Scientist: The target is the maintenance system killer protein from Prevotellaceae.

Target sequence: MKEKQRSIHFSEMQRYLDLAYQRKQTVNIKAFRSDGHLVEYRGWLIHHQYWRGGYMRIINPVSHQIRQIPEIFILEVNGMKVYL

Starting binder: SLSEEDKYNEMIAFRFLTPAIRVFEQMIKDLKAENEAAGGDPEIAAEIAELEKNLAKYKKFVAAGGEPGTLLLFLRAN

Modelled complex:
Amino acid sequence: MKEKQRSIHFSEMQRYLDLAYQRKQTVNIKAFRSDGHLVEYRGWLIHHQYWRGGYMRIINPVSHQIRQIPEIFILEVNGMKVYL
Amino acid sequence: SLSEEDKYNEMIAFRFLTPAIRVFEQMIKDLKAENEAAGGDPEIAAEIAELEKNLAKYKKFVAAGGEPGTLLLFLRAN
């Protein structure tokens, strides 16, 4: 069994999220919002990734709320701290 | 003074501020097109308005020559 990964490189994070999208797996994302506040999205699905636009959309599977997140404002994914 | 986490988040946000402005502009463009296609959804319109307001703050920060480590304080004050 592998040790839990504590950090993830930004490019690996992009591939990790793409895989979660393909597998319809929920993720926990901590991100910097445009208003300067930190927010945590717990148990959301990847709705669409706009790779060339540099952002993605996530959807809450319960409320059906959709949010847009610039990838560079993502600080953590599933407890893994994003680094460059 | 900022916490260590806030300092890290500040460094990330500042390092990518110019690319972030471009991303926000693309997000606004995409949302406006989507809102027009949907016939004017008030939830989408509110999101556009919030993004435009915050984008203006980012542009003001850049134009004023904002220093690393001051972006979060600037956003909260303005």
């Amino acid at each position: 069994m592998k040790e839990k990964q504590r950090s993830i490189h930004f490019s690996e994070m992009q591939r990790y999220l793409d895989l979660a999208y393909q597998r319809k797996q929920t993720v926990n994302i901590k991100a910097f919002r445009s208003d300067g506040h930190l927010v945590e999205y717990r148990g959301w699905l990847i709705h669409h990734q706009y790779w060339r636009g540099g952002y993605m959309r996530i959807i809450n599977p319960v409320s059906h709320q959709i949010r847009q997140i610039p990838e560079i404002f993502i600080l953590e994914v599933n407890g893994m701290k994003v680094y460059l | 003074s900022l916490s260590e986490e806030d300092k890290y988040n500040e460094m990330i946000a500042f390092r990518f501020l110019t690319p972030a402005i471009r991303v926000f502009e693309q997000m606004i463009k995409d949302l406006k097109a989507e809102n027009e296609a949907a016939g004017g959804d008030p939830e989408i319109a509110a999101e556009i308005a919030e993004l435009e307001k915050n984008l203006a703050k980012y542009k003001k920060f850049v134009a004023a020559g904002g220093e690393p480590g001051t972006l979060l304080l600037f956003l909260r004050a303005n």

None of these binders has been made or tested; all structures and binding effects are predictions.

Is the binder mutant Phe24→Ile, Asp30→Ala, Leu75→Phe expected to have higher affinity?

Colleague: No, a large decrease is expected. In binder helix 1, Phe24 lies against target Ser34, Pro70 and Phe73, and Asp30 hydrogen-bonds to target Tyr55. Binder Leu75, in helix 3, makes little contact. The mutant has no reliable bound structure, so blaming the lost ring or hydrogen bond is only an inference.

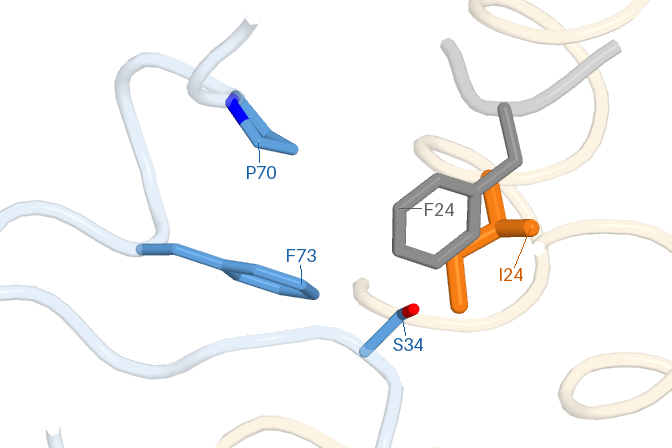
Phe24→Ile beside target Ser34, Pro70 and Phe73, with the old side chain gray, the new one orange and target residues blue. These views use one predicted model apiece and draw its polar contacts as dashes; only those that persist from model to model count as bonds in the text.

Scientist: Is the binder improved by Phe16→Arg, Asp30→Glu and Leu51→Ala?

Colleague: It appears not; predicted binding worsens sharply. Phe16 in helix 1 meets target Ile72 and Leu84, nonpolar partners that may suit a charge poorly. But glutamate also lengthens the side chain reaching target Tyr55, and alanine trims a helix 2 residue grazing target Ser34. No dependable model separates these effects.

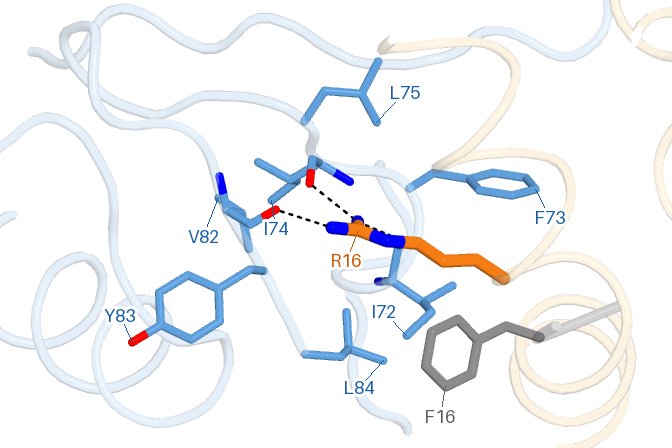
Phe16→Arg near target Ile72, Phe73 and Leu84.

Scientist: Do Glu43→Trp, Glu47→Tyr and Tyr58→Phe, all in helix 2, sacrifice binding strength?

Colleague: Yes, much predicted strength is lost. Both glutamates hardly reach the target, whereas Tyr58 hydrogen-bonds to the target's Ser34 backbone and rests against its Phe73. Phenylalanine lacks the hydroxyl, which may matter, though the mutant's placement is uncertain.

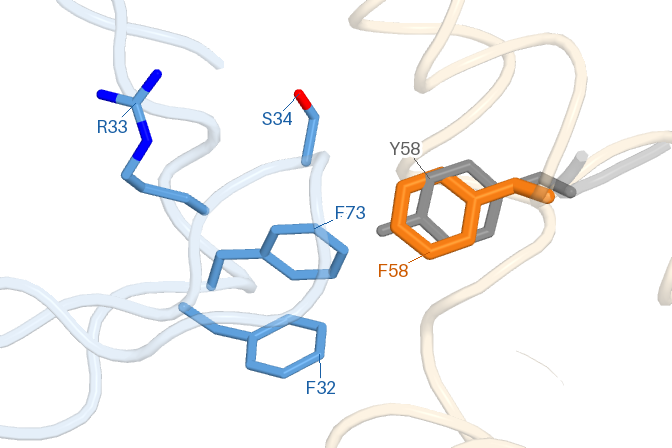
Tyr58→Phe overlaid on the earlier pose, near target Ser34 and Phe73.

Scientist: Do Asn9→Tyr and Leu71→Phe bring stronger binding than the starting design?

Colleague: Yes, stronger binding is predicted, making this the best design so far. Position 9 in helix 1 trades target Leu75 for target Phe32 and Phe73, plausible partners for an aromatic ring. Position 71 in helix 3 has no lasting contact before or after. Binder Glu5 also gains a salt bridge to target Lys30, while binder Glu50 loses one to target Arg33. Both substitutions carry forward, though neither can be credited alone.

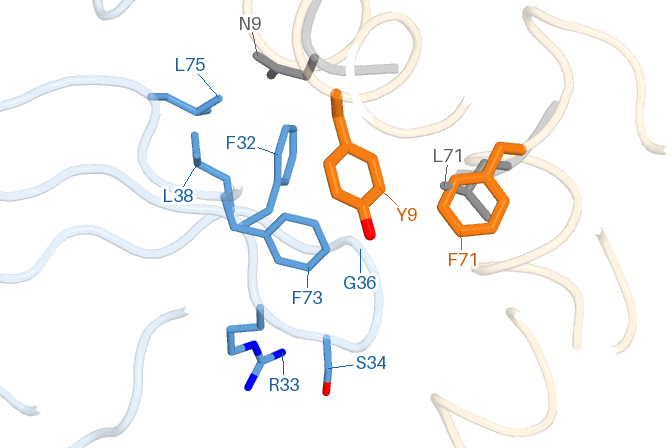
Asn9→Tyr and Leu71→Phe, with target Phe32, Phe73 and Leu75.

Scientist: Do Asp6→Met, Tyr9→Phe and Asp30→Phe in helix 1 weaken or strengthen that design's grip?

Colleague: They greatly weaken the modelled grip. Asp6 only brushes target Phe32, and position 9 stays aromatic. Phenylalanine cannot reproduce Asp30's hydrogen bond to target Tyr55, a possible cause, but no trustworthy pose emerges.

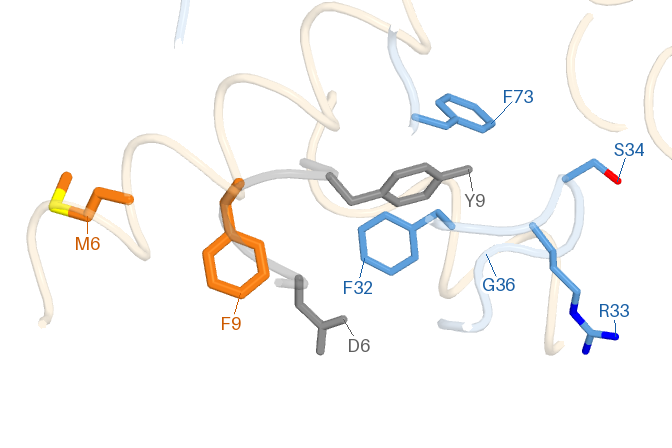
Tyr9→Phe and Asp6→Met overlaid on the earlier pose, near target Phe32 and Phe73.

Scientist: Are Ile12→Pro and Glu47→Pro expected to increase affinity?

Colleague: No, a steep decrease is expected. Ile12 skims target Ile72, and Glu47 hydrogen-bonds to target Gln68 in the best design so far. The new contacts are unresolved, but proline lacks the backbone NH that helices rely on, so it may distort helices 1 and 2.

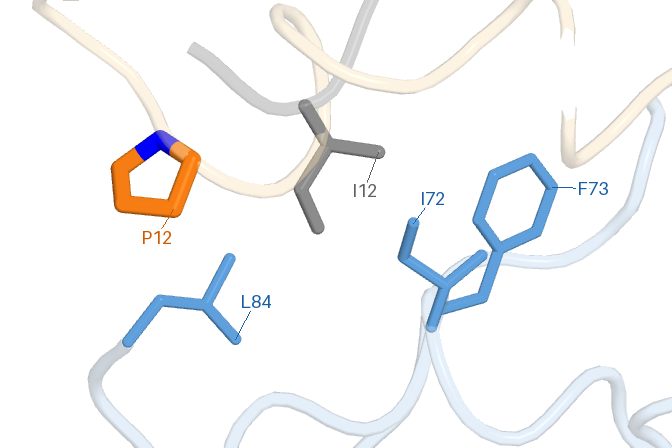
Ile12→Pro overlaid on the earlier pose, near target Ile72, Phe73 and Leu84.

Scientist: Is the binder improved by Leu51→Gln alone?

Colleague: It appears not; computed binding worsens. Glutamine turns a glancing helix 2 contact with target Ser34 into a hydrogen bond, and binder Glu50 regains its salt bridge to target Arg33. These gains do not explain the decline; perhaps stripping water from the amide costs more than the bond repays.

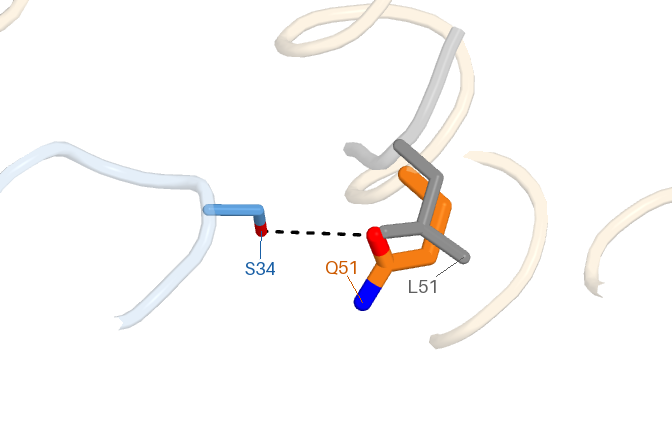
Leu51→Gln beside target Ser34.

Scientist: Do Glu4→Asp, Phe24→Tyr and Glu47→Phe sacrifice strength?

Colleague: Yes, a large loss is predicted, with no convincing bound arrangement. Glu4 in helix 1 has no regular target partner. Tyrosine adds a hydroxyl that may fit poorly beside target Pro70 and Phe73, and Phe47 cannot hydrogen-bond to target Gln68. Either could contribute.

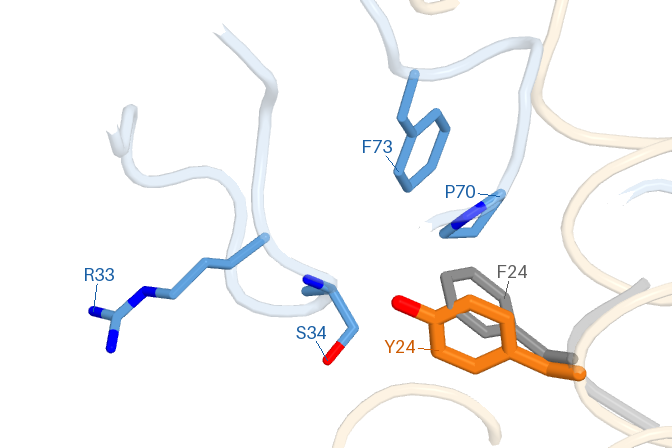
Phe24→Tyr overlaid on the earlier pose, near target Ser34, Pro70 and Phe73.

Scientist: Do Asp6→Glu, Tyr9→Asn and Phe16→Asn give stronger binding than the best design so far?

Colleague: Yes, predicted binding strengthens, and all three helix 1 substitutions are kept. Glu6 loses the faint contact with target Phe32, while the restored Asn9 touches that ring but not target Phe73. Asn16 gives up target Leu84, yet stays against target Ile72 and hydrogen-bonds to its backbone. That bond may outweigh the loss of binder Glu5's salt bridge, though no mutant isolates it.

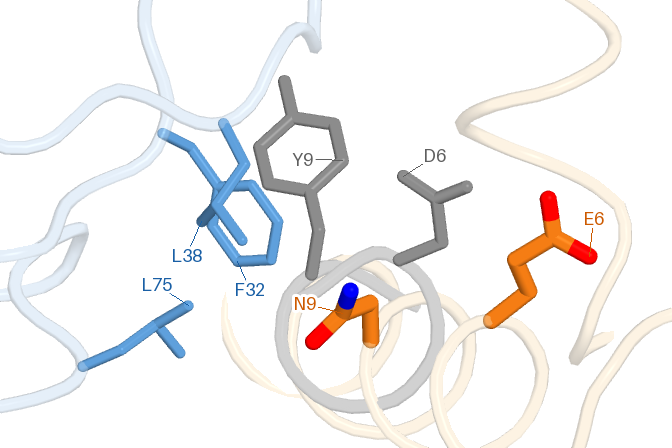
Tyr9→Asn and Asp6→Glu near target Phe32, Leu38 and Leu75, with the old binder overlaid on the new pose.

Scientist: Do Ala20→Arg, Phe24→Trp and Leu75→His loosen or tighten the binder's grip?

Colleague: They loosen the predicted grip severely. Ala20 and Phe24 in helix 1 both touch target Phe73, and binder Leu75 lies against target Asp35 and Gly36. Larger side chains might crowd the shared phenylalanine, but the mutant cannot be placed with confidence.

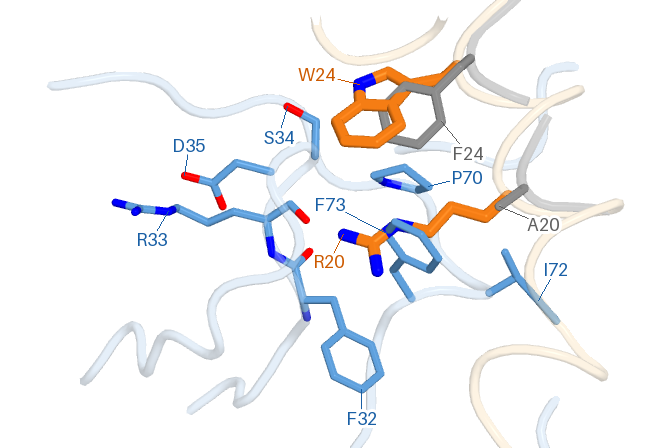
Ala20→Arg and Phe24→Trp overlaid on the earlier pose, near target Ser34, Pro70 and Phe73.

Scientist: Should we expect higher affinity from Val23→Thr and Leu72→Tyr?

Colleague: No, a decrease is expected. In helix 1, Thr23 keeps valine's contacts with target Gly54 and Pro70 and adds target Tyr55. In helix 3, Tyr72 loses leucine's hold on target Phe32 and Gly36, and binder Leu75 and Arg76 also shed contacts. This suggests a less well seated helix 3, although threonine's polarity may contribute.

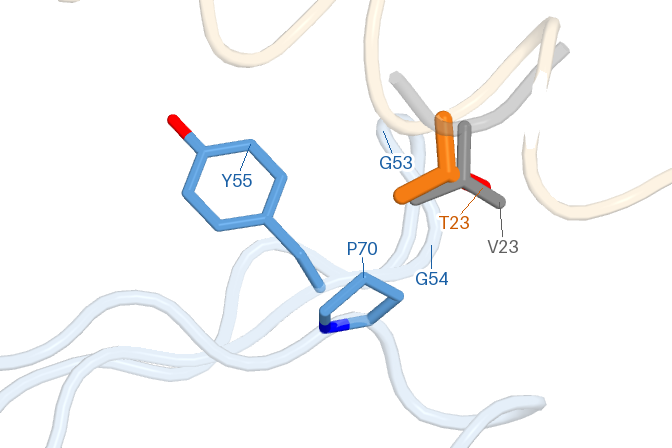
Val23→Thr beside target Gly54, Tyr55 and Pro70.

Scientist: Is the binder improved by Asn9→Trp, Met27→Ile and Asp30→Val?

Colleague: It appears not; modelled binding is far worse, and the pose is uncertain. Tryptophan adds bulk where Asn9 meets target Phe32. Flexible Met27 fits against target Tyr55, Gln68 and Pro70, which branched isoleucine may not manage. Valine cannot make Asp30's hydrogen bond, and both branched residues could destabilize helix 1.

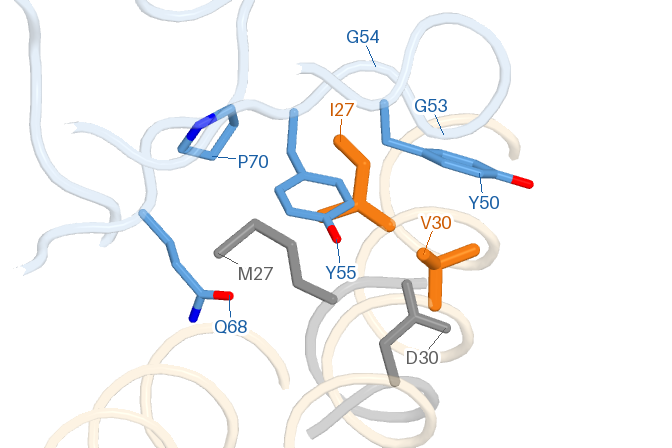
Met27→Ile and Asp30→Val near target Tyr55, Gln68 and Pro70.

Scientist: Do Val23→Leu, Tyr58→Ile and Leu75→Arg cost the binder strength?

Colleague: Yes, predicted strength falls heavily. Leucine enlarges a side chain already touching target Gly54 and Pro70, isoleucine cannot replace tyrosine's bond to target Ser34, and arginine puts a charge where leucine meets target Asp35 and Gly36. Without a credible complex, the cause stays open.

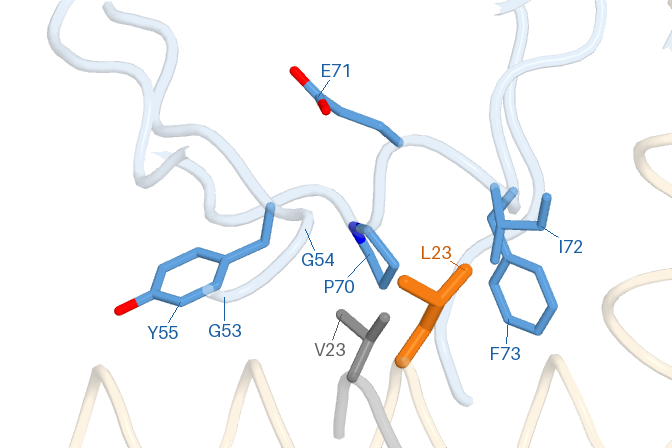
Val23→Leu overlaid on the earlier pose, near target Gly54, Tyr55 and Pro70.

Scientist: Does Tyr58→Arg bring stronger binding than the best design so far?

Colleague: Yes, far stronger binding is predicted, and it is carried forward. From helix 2, arginine keeps the hydrogen bond to the target's Ser34 backbone while giving up tyrosine's packing against target Ser34 and Phe73. Binder Glu5 regains its salt bridge and binder Arg76 settles against target Gly36, though binder Val23 leaves target Gly54. A flexible, positive donor may suit this target loop, which includes acidic Asp35, although no salt bridge appears there.

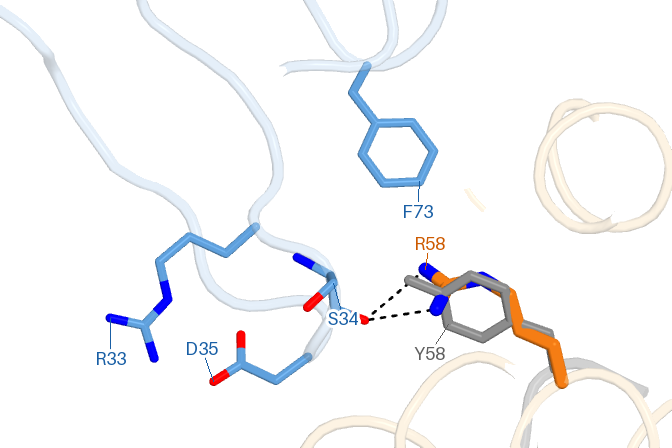
Tyr58→Arg beside target Ser34, Asp35 and Phe73.

Scientist: Do Leu31→Trp, Glu47→His and Arg76→Thr weaken or strengthen the grip?

Colleague: They weaken the computed grip drastically, leaving no clear pose. Leu31 in helix 1 and Glu47 in helix 2 both engage target Gln68. Arg76 in helix 3 bonds to the target's Gly36 backbone and lies along its His37. Threonine may be too short for that, but disturbance around target Gln68 is equally plausible.

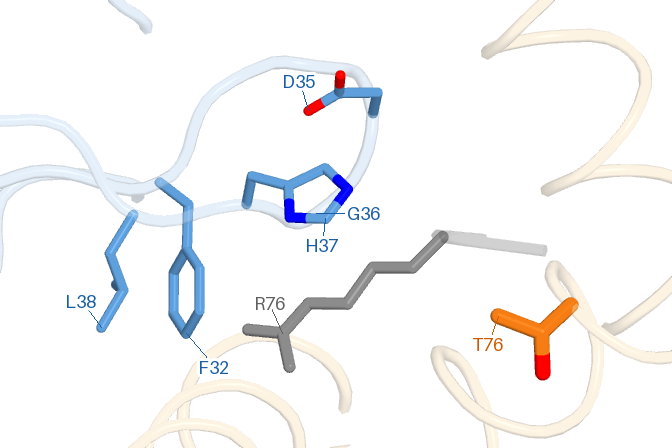
Arg76→Thr overlaid on the earlier pose, near target Gly36 and His37.

Scientist: Is Ala13→Gly expected to increase affinity?

Colleague: No, a large decrease is expected. Removing the methyl group ends this position's contact with target Phe32. Binder Asn16 loses target Ile72 and binder Glu5 loses its salt bridge, while binder Arg15 gains bonds to the backbone of target Ile72 and Ile74. Lost packing and glycine's flexibility probably let helix 1 shift.

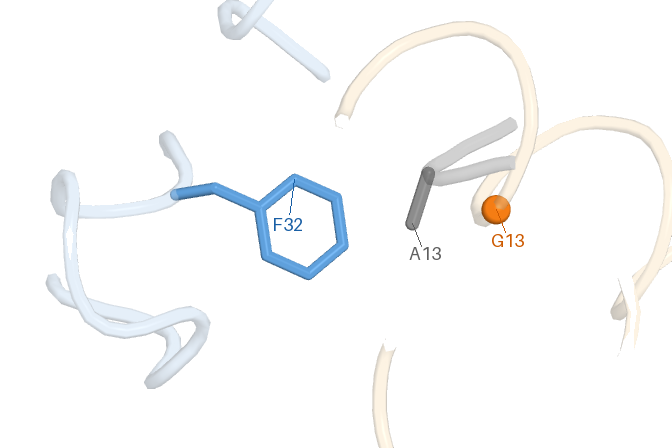
Ala13→Gly beside target Phe32.

Scientist: Which design is best overall?

Colleague: The one carrying Asp6→Glu, Phe16→Asn, Tyr58→Arg and Leu71→Phe. It is predicted to bind far better than the start, with a confidently modelled interface.

Final binder: SLSEEEKYNEMIAFRNLTPAIRVFEQMIKDLKAENEAAGGDPEIAAEIAELEKNLAKRKKFVAAGGEPGTFLLFLRAN

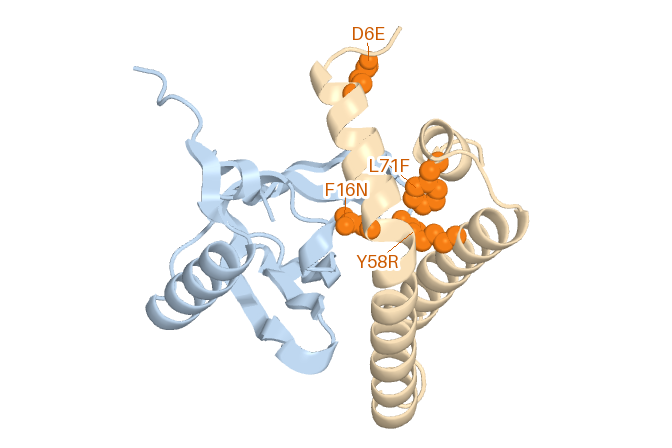
The final complex, with the target pale blue, the binder pale orange and side chains that differ from the start as orange spheres.

Scientist: What does this target want from a binder?

Colleague: The predictions favor a nonpolar face along helix 1: Ile12 and Ala13 against target Phe32, Ala20 and Phe24 against target Phe73, and Val23 and Met27 against target Pro70. Binder Leu72 and Leu75 add packing around target Gly36.

They also favor hydrogen bonds to the target's backbone, from Asn16 to target Ile72, Arg58 to target Ser34 and Arg76 to target Gly36. Acidic binder residues Glu5, Asp30, Glu34 and Glu47 pair with target Lys30, Tyr55, Arg57 and Gln68, respectively.

The clearest predicted preferences, from single substitutions, are arginine over tyrosine at binder position 58, alanine over glycine at 13, and leucine over glutamine at 51, where an added hydrogen bond is not enough. Helix prolines and replacements of binder Phe24, Asp30, Glu47 or Leu75 also look best avoided, though that evidence comes only from combined substitutions.